The surface this antibody Fv covers is a helical face of a type III secretion protein from Pantoea. One stretch mixes aspartates, asparagines and a glutamine with small and aliphatic side chains, while another is mostly leucine, alanine and glycine around a lysine.

Target sequence: MREINQTEISAVSGAGLTEFIGNVNDALTQVSALFDNTVKSLAESTVIQDEIALSYKAFGLSVAKTLLSAFSGFLAKLAA

Starting Fv: VH: EVTLKESGPALVKPTQTLTLTCTFSGFSLSDDFVFAGWIRQPPGKALEWLANIFAKDIKRYNPSLKNRLTISKDTSKNQVVLTMTNMDPVDTATYYCARIYAGAIDVWGQGTMVTVSS VL: DIQMTQSPSSLSASVGDRVTITCLASEDVLYLLAWYQQKPGKAPKLLIYAIDYLESGVPSRFSGSGSGTDYTLTISSLQPEDFATYYCQQSISSPFTFGGGTKVEIK

Predicted starting complex, target first:
């Protein structure tokens, strides 16, 4: 029978947290690229209906970006 | 124009290691917002994500493949390499190289069919 | 892991029909939802990213919608070149899973 010790529990927890932090940072990178694309499309648009839709999308993406960034910063402090 | 070209063997024997190389043309793998990845599709079946490699060599793998996968990139050659160990006939599929940007695969390679049989 | 449940798995439709394909995610995907079209013997092609952004060169009869966990691809008036298999994919969390596909066939 194999006994699970505190070192193995800590290593698994650390590896799990590191992978989760990585997923959050990956998502932040993807959302940031999408936000930048949206802002660029908005700057290039001359159709009012498109400008309204793109502005709404850019606002939603900025909220998601801000939340992911704040969460990433919190997780980085937790892992330190 | 960005293009992706897969290269590697068309036939692999069971238990052998598959190595696939993807060569990017028209774009640099050093961009912080652009990632590379590999997707496979068994004949007549759905698409399955295999691996991504991000900026600064951050790597993600499909956990269902039990650590059989290794992805790496060589920015000087503009190449991404996938290695898959212990090949089995169920791994017979078309393997696609992918460029990932803004949460989507915006460029696909044409795919390379890999058959695993004796 | 985020599971992507795509429905229907296949459908038959006539040219001119309105076609709706559904993708259900087991968790919120925060805008990182894409749709691909694949014709037999060809690589997939990006149609829609970020839920509802039309990729360059994609006809305006294609549209995406949805939020949270429920997403829809709509073809407003099916054309002969639209008979293909369609896949959704989430990119918020590894593993970056695809839906099972929807084959759109001629009736």
């Amino acid at each position: 029978m194999r006994e699970i010790n505190q070192t193995e529990i800590s290593a698994v927890s650390g590896a799990g947290l590191t992978e989760f932090i990585g997923n959050v940072n990956d998502a932040l990178t993807q959302v940031s690229a999408l936000f930048d694309n949206t802002v660029k499309s908005l700057a290039e648009s001359t159709v009012i209906q498109d400008e309204i839709a793109l502005s709404y999308k850019a606002f939603g993406l900025s909220v998601a970006k801000t939340l992911l960034s704040a969460f990433s910063g919190f997780l980085a402090k937790l892992a330190a | 124009e960005v293009t992706l070209k897969e290269s590697g063997p068309a036939l692999v024997k069971p238990t052998q290691t598959l190595t696939l190389t993807c060569t990017f043309s028209g774009f640099s793998l050093s961009d912080d917002f652009v990632f590379a990845g590999w997707i496979r599709q068994p004949p007549g079946k759905a698409l399955e994500w295999l691996a991504n490699i991000f900026a600064k060599d951050i790597k993600r793998y499909n956990p269902s493949l039990k650590n059989r996968l290794t992805i790496s990139k060589d920015t000087s050659k503009n190449q991404v390499v996938l290695t898959m160990t212990n090949m089995d006939p169920v791994d017979t599929a078309t393997y696609y190289c992918a460029r990932i940007y803004a949460g989507a695969i915006d460029v696909w390679g044409q795919g390379t069919m890999v058959t695993v049989s004796s | 892991d985020i599971q992507m449940t795509q429905s229907p798995s296949s459908l038959s439709a006539s040219v001119g029909d309105r076609v709706t394909i559904t993708c259900l995610a087991s968790e919120d995907v925060l805008y990182l939802l894409a749709w691909y079209q694949q014709k037999p013997g060809k690589a997939p092609k990006l149609l829609i990213y970020a839920i509802d952004y039309l990729e360059s060169g994609v006809p305006s009869r294609f549209s995406g919608s949805g939020s949270g966990t429920d997403y829809t691809l709509t073809i407003s008036s099916l054309q002969p070149e639209d008979f293909a298999t369609y896949y959704c994919q989430q990119s918020i969390s590894s593993p970056f899973t695809f839906g099972g596909g929807t084959k759109v066939e001629i009736k």

The structures and outcomes here are all computed predictions, and none has been tested experimentally. Binder residues carry H: or L: for the heavy or light chain, and target residues have no prefix. Numbering runs sequentially along each chain rather than following an antibody scheme. Each step mutates the best design so far, the incumbent, and is compared with it.

Step 1 is H:F35N in CDR-H1, and its predicted binding is weaker than the incumbent's. The phenylalanine ring rests against Thr29 and Gln30, whereas the asparagine variant cannot be placed reliably on the target. There are no new contacts to inspect, but a short polar amide is probably a poor substitute for that broad ring. The starting design stays.

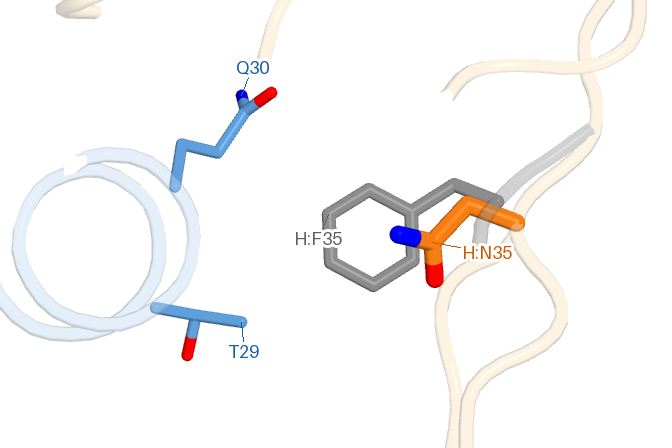
H:F35N beside Thr29 and Gln30, with the old side chain in gray, the new one in orange and target residues in blue. Dashes in these pictures mark polar contacts in a single prediction; the description keeps to bonds found in a majority of the models.

With H:A102Q in CDR-H3, step 2, the interface is predicted to bind far better. Alanine already hydrogen bonds to Gln30 through its backbone and lies against Ala33 and Leu34. Glutamine keeps all of that and reaches Asn37 with a new hydrogen bond, while L:Leu32 picks up contact with Ala27. The likely advantage is that its methylenes cover the nonpolar patch and deliver an amide to the polar residue beyond. H:A102Q is carried forward.

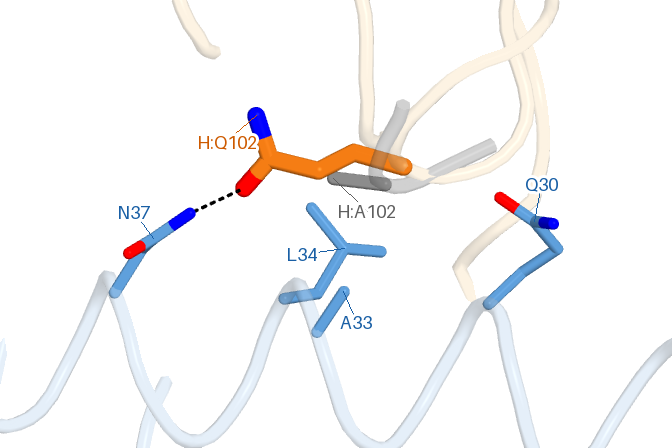
H:A102Q with Gln30, Ala33, Leu34 and Asn37.

Step 3 combines H:F33Y+H:I58E+H:I100M, and as far as modelled binding goes, it is beneficial. In CDR-H1, tyrosine retains the ring's contacts with Ser32 and Ala33, gives up Thr29 and hydrogen bonds to Asp36. In CDR-H2, H:Glu58 replaces a residue with no lasting contact and puts a negative charge near Asp26, normally a liability. H:Met100 in CDR-H3 only grazes Gln30, as isoleucine did. The tyrosine hydroxyl is a plausible contributor, but no mutation is isolated here. All three join the incumbent.

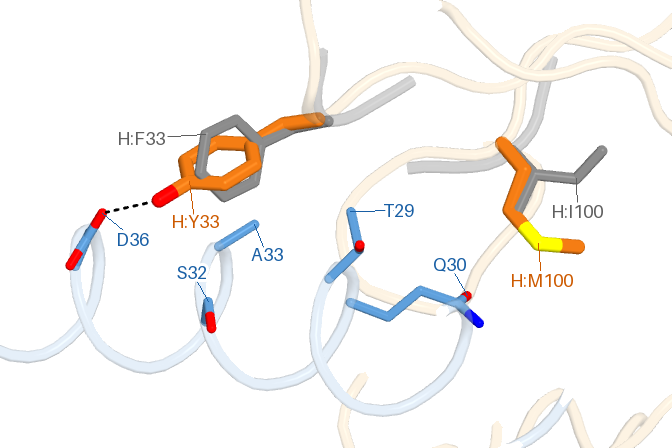
H:F33Y and H:I100M with Thr29, Gln30, Ser32, Ala33 and Asp36.

Under H:F54N in CDR-H2, step 4, predicted binding is improved. Phenylalanine presses against Asp26, and asparagine hardly reaches it. Less contact can be an advantage when the partner is charged: the ring may have been shielding the carboxylate from water without offering a hydrogen bond in return. H:F54N is kept.

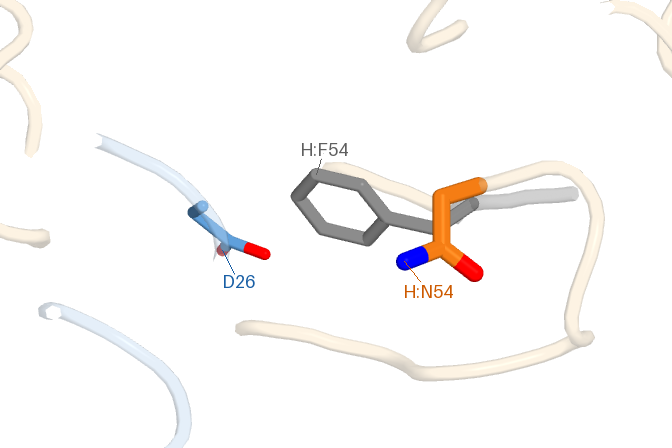
H:F54N next to Asp26.

Step 5 sets L:I92R in CDR-L3 against the incumbent, and its computed binding is judged equivalent. Isoleucine sits on Ala27, while arginine only brushes Ala27 and Asn23. That small hydrophobic contact seems to be worth little, and the new charge finds no salt bridge. The incumbent stands.

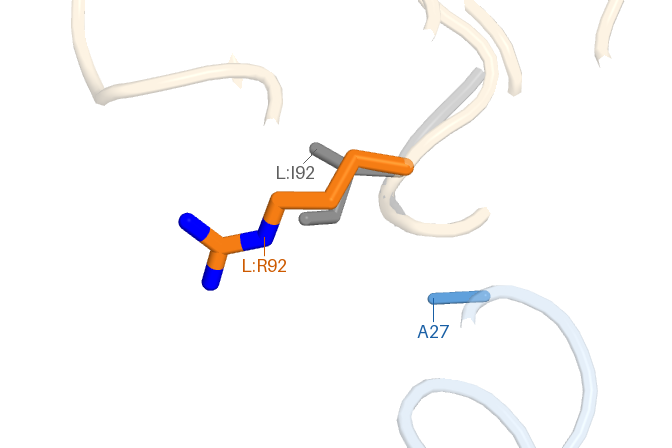
L:I92R next to Ala27.

Step 6, L:L30I in CDR-L1, versus the incumbent: equivalent in predicted binding. Leucine contacts Leu68, whereas its beta-branched isomer makes only glancing contact with Val31 and Ala64. The exact shape of this aliphatic side chain appears to matter little, and leucine stays.

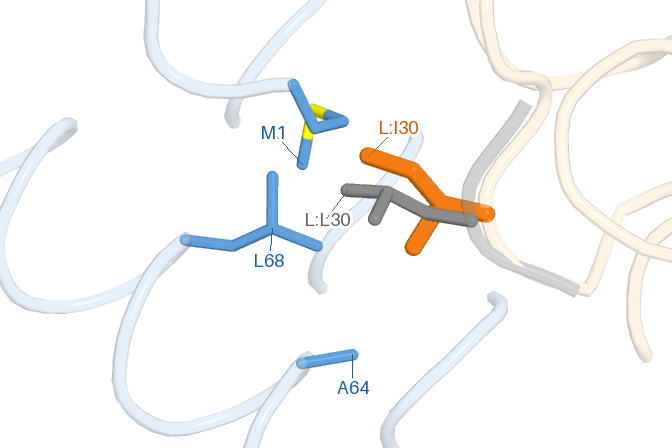
L:L30I with Met1, Ala64 and Leu68.

For step 7, H:F35S+H:Q102T+L:A50V, the interface is predicted to bind far worse. In the incumbent, H:Phe35 covers Asp26, Thr29 and Gln30, H:Gln102 reaches Asn37, and L:Ala50 in CDR-L2 sits against Leu34 with a backbone hydrogen bond to Lys57. The variant has no trustworthy bound arrangement. Losing the ring fits step 1, but the shorter threonine or bulkier valine could also contribute. None is retained.

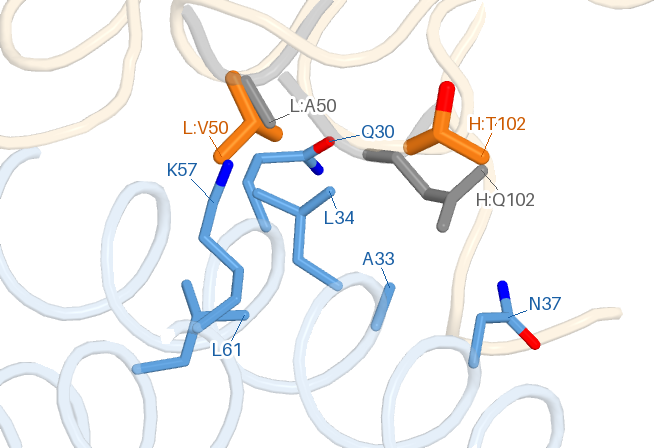
H:Q102T and L:A50V laid onto the earlier design's pose, with Gln30, Ala33, Leu34, Asn37, Lys57 and Leu61.

Step 8 is H:F35L+H:N54V+L:D52G, which for predicted binding is strongly detrimental. Leucine merely skims Gln30 where the ring spanned Asp26 to Gln30, and valine is as marginal to Asp26 as asparagine was. Glycine removes the CDR-L2 salt bridge from L:Asp52 to Lys57. Elsewhere, H:Arg60 loses its hydrogen bond to the Gly22 backbone, L:Tyr31 leaves Lys57, and H:Glu58 is no longer near Asp26. The missing ring and salt bridge are both reasonable suspects, and the incumbent is unchanged.

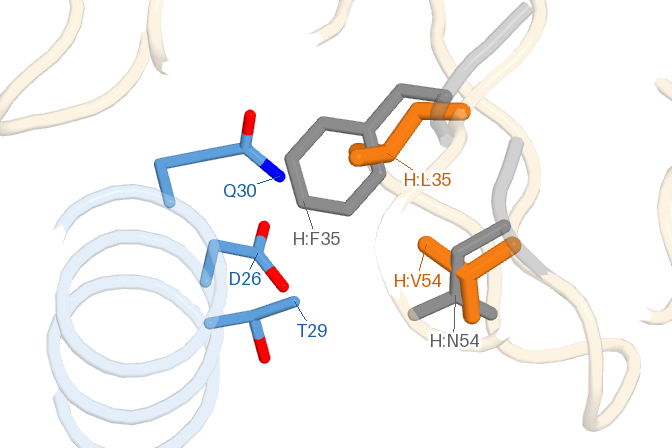
H:F35L and H:N54V with Asp26, Thr29 and Gln30.

Under L:F96L in CDR-L3, step 9, modelled binding is preserved. Neither side chain stays in contact with the target. H:Met100 settles against Gln30 in the variant, but this brings no evident advantage, so the mutation is not taken up.

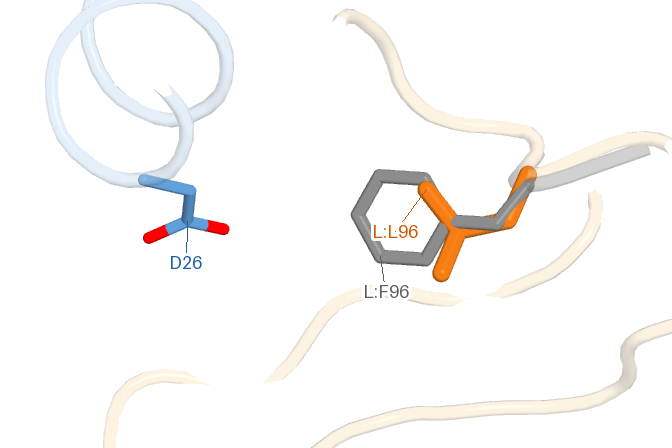
L:F96L shown with Asp26.

Step 10 compares H:Q102A+L:Y31F+L:D52S with the incumbent, and its predicted binding comes out far worse. Alanine still touches Ala33 and Leu34 but lacks the hydrogen bonds to Asn37 and Gln30. Lys57 is largely released: serine cannot form the salt bridge, L:Phe31 in CDR-L1 holds only Gly60, Leu61 and Ala64, and the L:Ala50 backbone bond disappears. L:Leu30 also loses Leu68, while H:Tyr101 gains Ala33. Reversing step 2 probably explains part of the drop, and the loosening around Lys57 may add to it. The set is discarded.

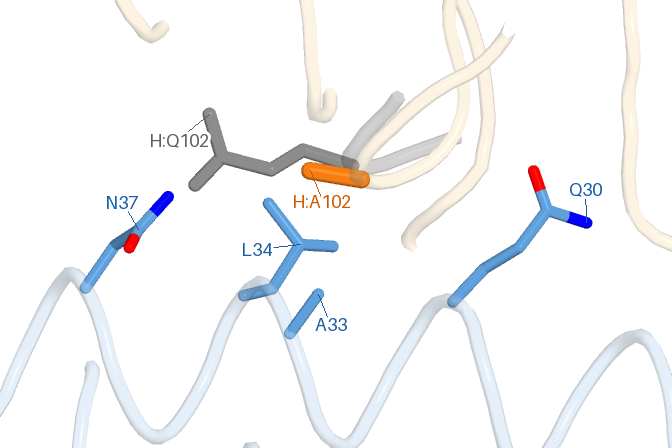
H:Q102A with Gln30, Ala33, Leu34 and Asn37.

Step 11, L:S94G in CDR-L3, is predicted to bind about as strongly as the incumbent. Serine hydrogen bonds to Asn23 through both backbone and side chain. Glycine keeps the backbone bond, and H:Arg60 lies more closely against Asp26. The hydroxyl looks dispensable, though with nothing gained, serine remains.

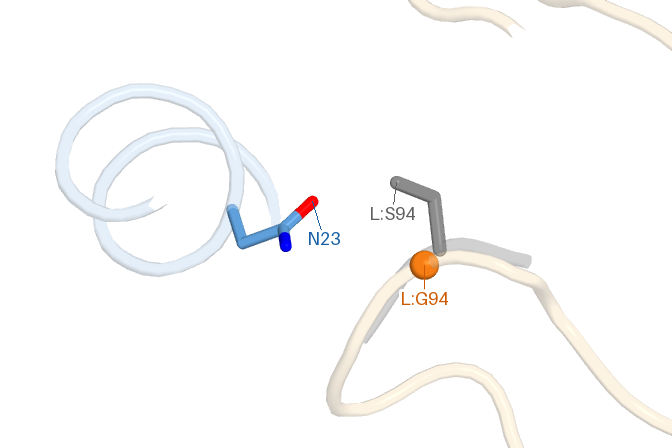
L:S94G next to Asn23.

In step 12, the H:Q102A+L:Y31F+L:Y53F interface is expected to bind worse. Alanine again forfeits the hydrogen bonds to Gln30 and Asn37, while L:Phe31 this time keeps all of the tyrosine's contacts. In CDR-L2, L:Phe53 trades a hydrogen bond to Thr38 for nonpolar contact with Thr38 and Leu54, still touching Leu34 and Lys57. H:Tyr101 moves against Ala33 and Asn37, and L:Leu30 loses Leu68. The extra packing apparently fails to repay the lost interactions, so the incumbent holds.

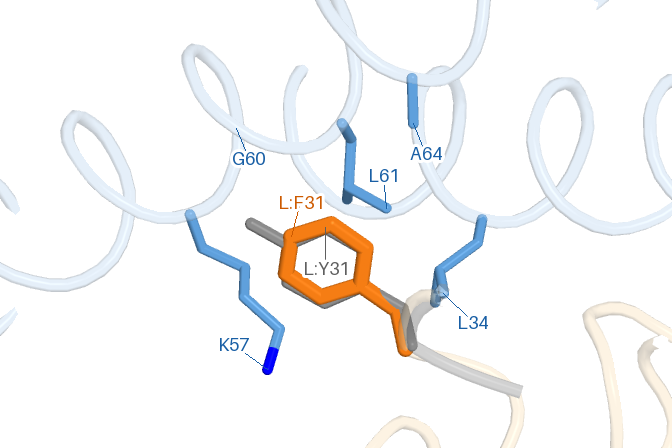
L:Y31F with Leu34, Lys57, Gly60, Leu61 and Ala64.

Step 13 is L:Y31F alone, and as far as predicted binding goes, it is neutral. Either ring lies across Lys57, Gly60, Leu61 and Ala64, where the small glycine and alanine leave room for a flat side chain. The hydroxyl seems unnecessary, which points to the accompanying mutations as the likelier causes in steps 10 and 12. Tyrosine stays.

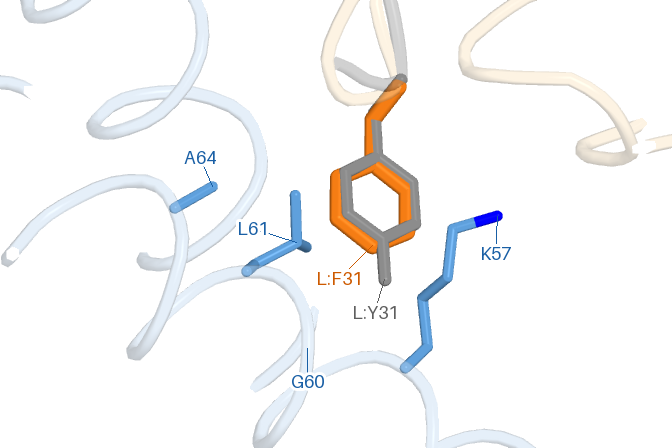
L:Y31F with Lys57, Gly60, Leu61 and Ala64.

With H:Y101Q in CDR-H3, step 14, computed binding is preserved. The tyrosine's hydrogen bond to Asn37 goes, and glutamine only just reaches Gln30. Around it, H:Asn54 gains a hydrogen bond to Asp26, L:Ser93 loses one to Asn23, and H:Tyr33 shifts from Ser32 to Thr29. These small changes may cancel out, and the incumbent is retained.

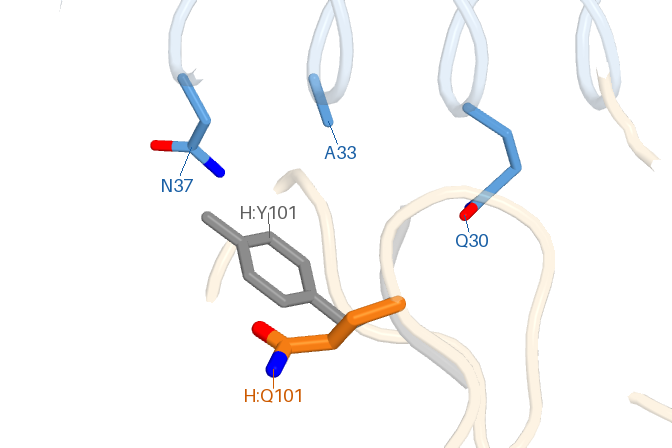
H:Y101Q with Gln30, Ala33 and Asn37.

Step 15 weighs L:A50G against the incumbent, and its predicted binding is judged equivalent. Removing the methyl group costs a contact with Leu34, but the backbone hydrogen bond to Lys57 survives and L:Tyr53 gains contact with Leu54. Other binder residues also cover Leu34, which may be why the methyl can be spared. Alanine is kept.

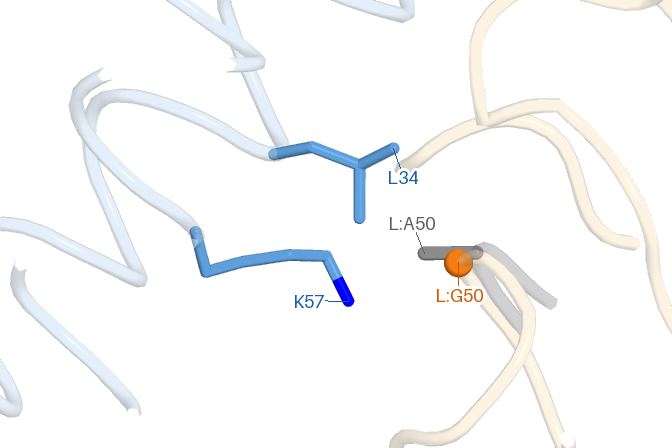
L:A50G with Leu34 and Lys57.

Step 16, H:R60K+L:E27N+L:D52W, versus the incumbent: weaker predicted binding. In CDR-H2, lysine reproduces arginine's contacts with Gly22 and its salt bridge to Asp26, and adds a hydrogen bond to Asn23. L:Asn27 in CDR-L1, like the glutamate before it, has no persistent contact. Tryptophan leans on Lys57 but cannot pair with its charge, and both L:Tyr31 and L:Ala50 lose hold of that lysine, although L:Leu30 gains Ala64. Disruption around Lys57 is the most plausible cause, though it is not isolated. The incumbent stays.

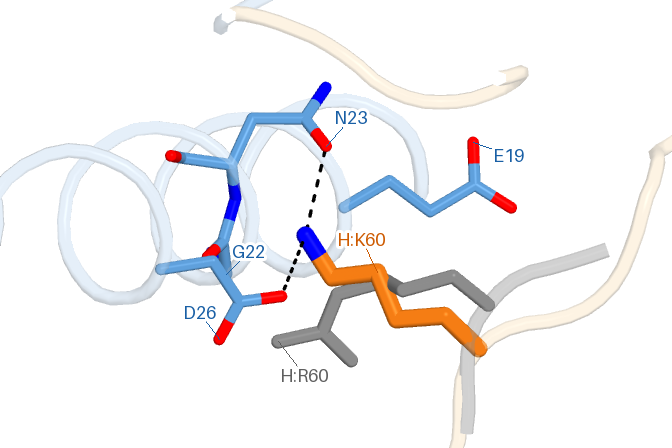
H:R60K with Glu19, Gly22, Asn23 and Asp26.

For H:Y33D+H:F35H+L:L30G, step 17, the interface is modelled to bind worse. Aspartate keeps only Ala33, giving up Ser32 and the hydrogen bond to Asp36, an unlikely partner for another acid. Histidine touches Asp26 and hydrogen bonds to Gln30 but no longer covers Thr29, and glycine leaves Leu68. The contacts of L:Tyr31 and L:Ala50 with Lys57, and of L:Ile92 with Ala27, also go. The losses are too widespread to assign to one mutation, and none of the three is adopted.

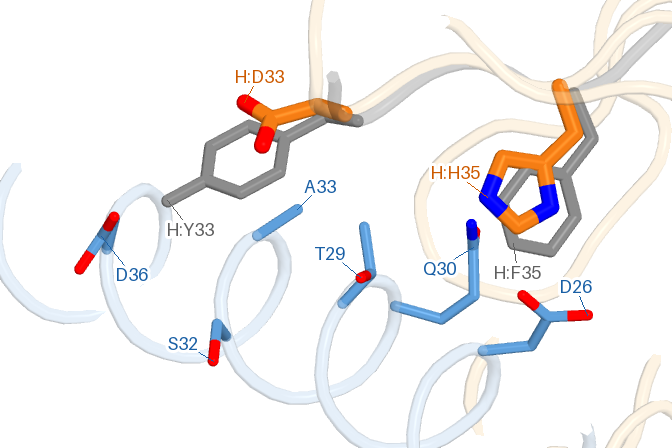
H:Y33D and H:F35H with Asp26, Thr29, Gln30, Ser32, Ala33 and Asp36.

The best design overall is the incumbent from step 4, carrying H:F33Y+H:F54N+H:I58E+H:I100M+H:A102Q with an unchanged light chain. It is predicted to bind far better than the start, and its interface is modelled with confidence.

Final Fv: VH: EVTLKESGPALVKPTQTLTLTCTFSGFSLSDDYVFAGWIRQPPGKALEWLANINAKDEKRYNPSLKNRLTISKDTSKNQVVLTMTNMDPVDTATYYCARMYQGAIDVWGQGTMVTVSS VL: DIQMTQSPSSLSASVGDRVTITCLASEDVLYLLAWYQQKPGKAPKLLIYAIDYLESGVPSRFSGSGSGTDYTLTISSLQPEDFATYYCQQSISSPFTFGGGTKVEIK

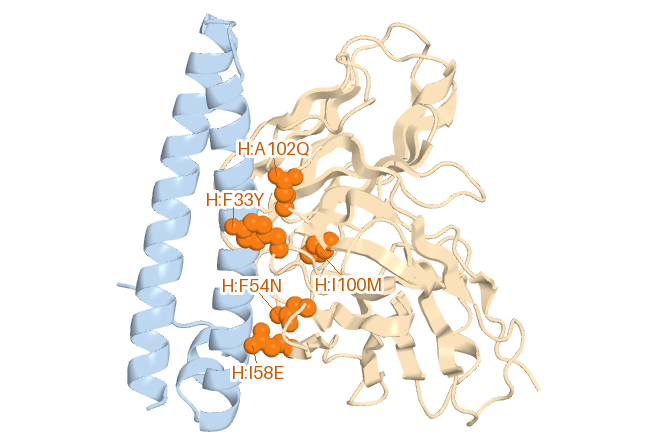
The whole final complex, with the target in pale blue, the binder in pale orange and side chains that differ from the start as orange spheres.

Against this target, the predictions most clearly favor H:Gln102, long enough to cross Ala33 and Leu34 and hydrogen bond to Asn37, and H:Phe35, a nonpolar ring over Thr29 and Gln30. Beside Asp26 they prefer the small, polar H:Asn54 to phenylalanine, with H:Arg60 supplying the countercharge. H:Tyr33 offers Asp36 a hydrogen bond donor, although its benefit is seen only together with H:Glu58 and H:Met100. On the light chain, the favored arrangement pairs L:Asp52 with Lys57 and lays an aromatic ring, L:Tyr31 or L:Phe31, over Gly60 and Leu61.

The changes to avoid are shortening H:Gln102, replacing H:Phe35 with something smaller or more polar, and probably removing the charge of L:Asp52, since every variant lacking it has weaker predicted binding, though always alongside other mutations. L:Leu30, L:Ala50, L:Ile92, L:Ser94, L:Phe96 and H:Tyr101 each tolerate the substitution tried on its own. Overall, the predictions favor a binder that covers the nonpolar patches of these helices and meets Asp26, Asp36, Asn37 and Lys57 with complementary polar groups.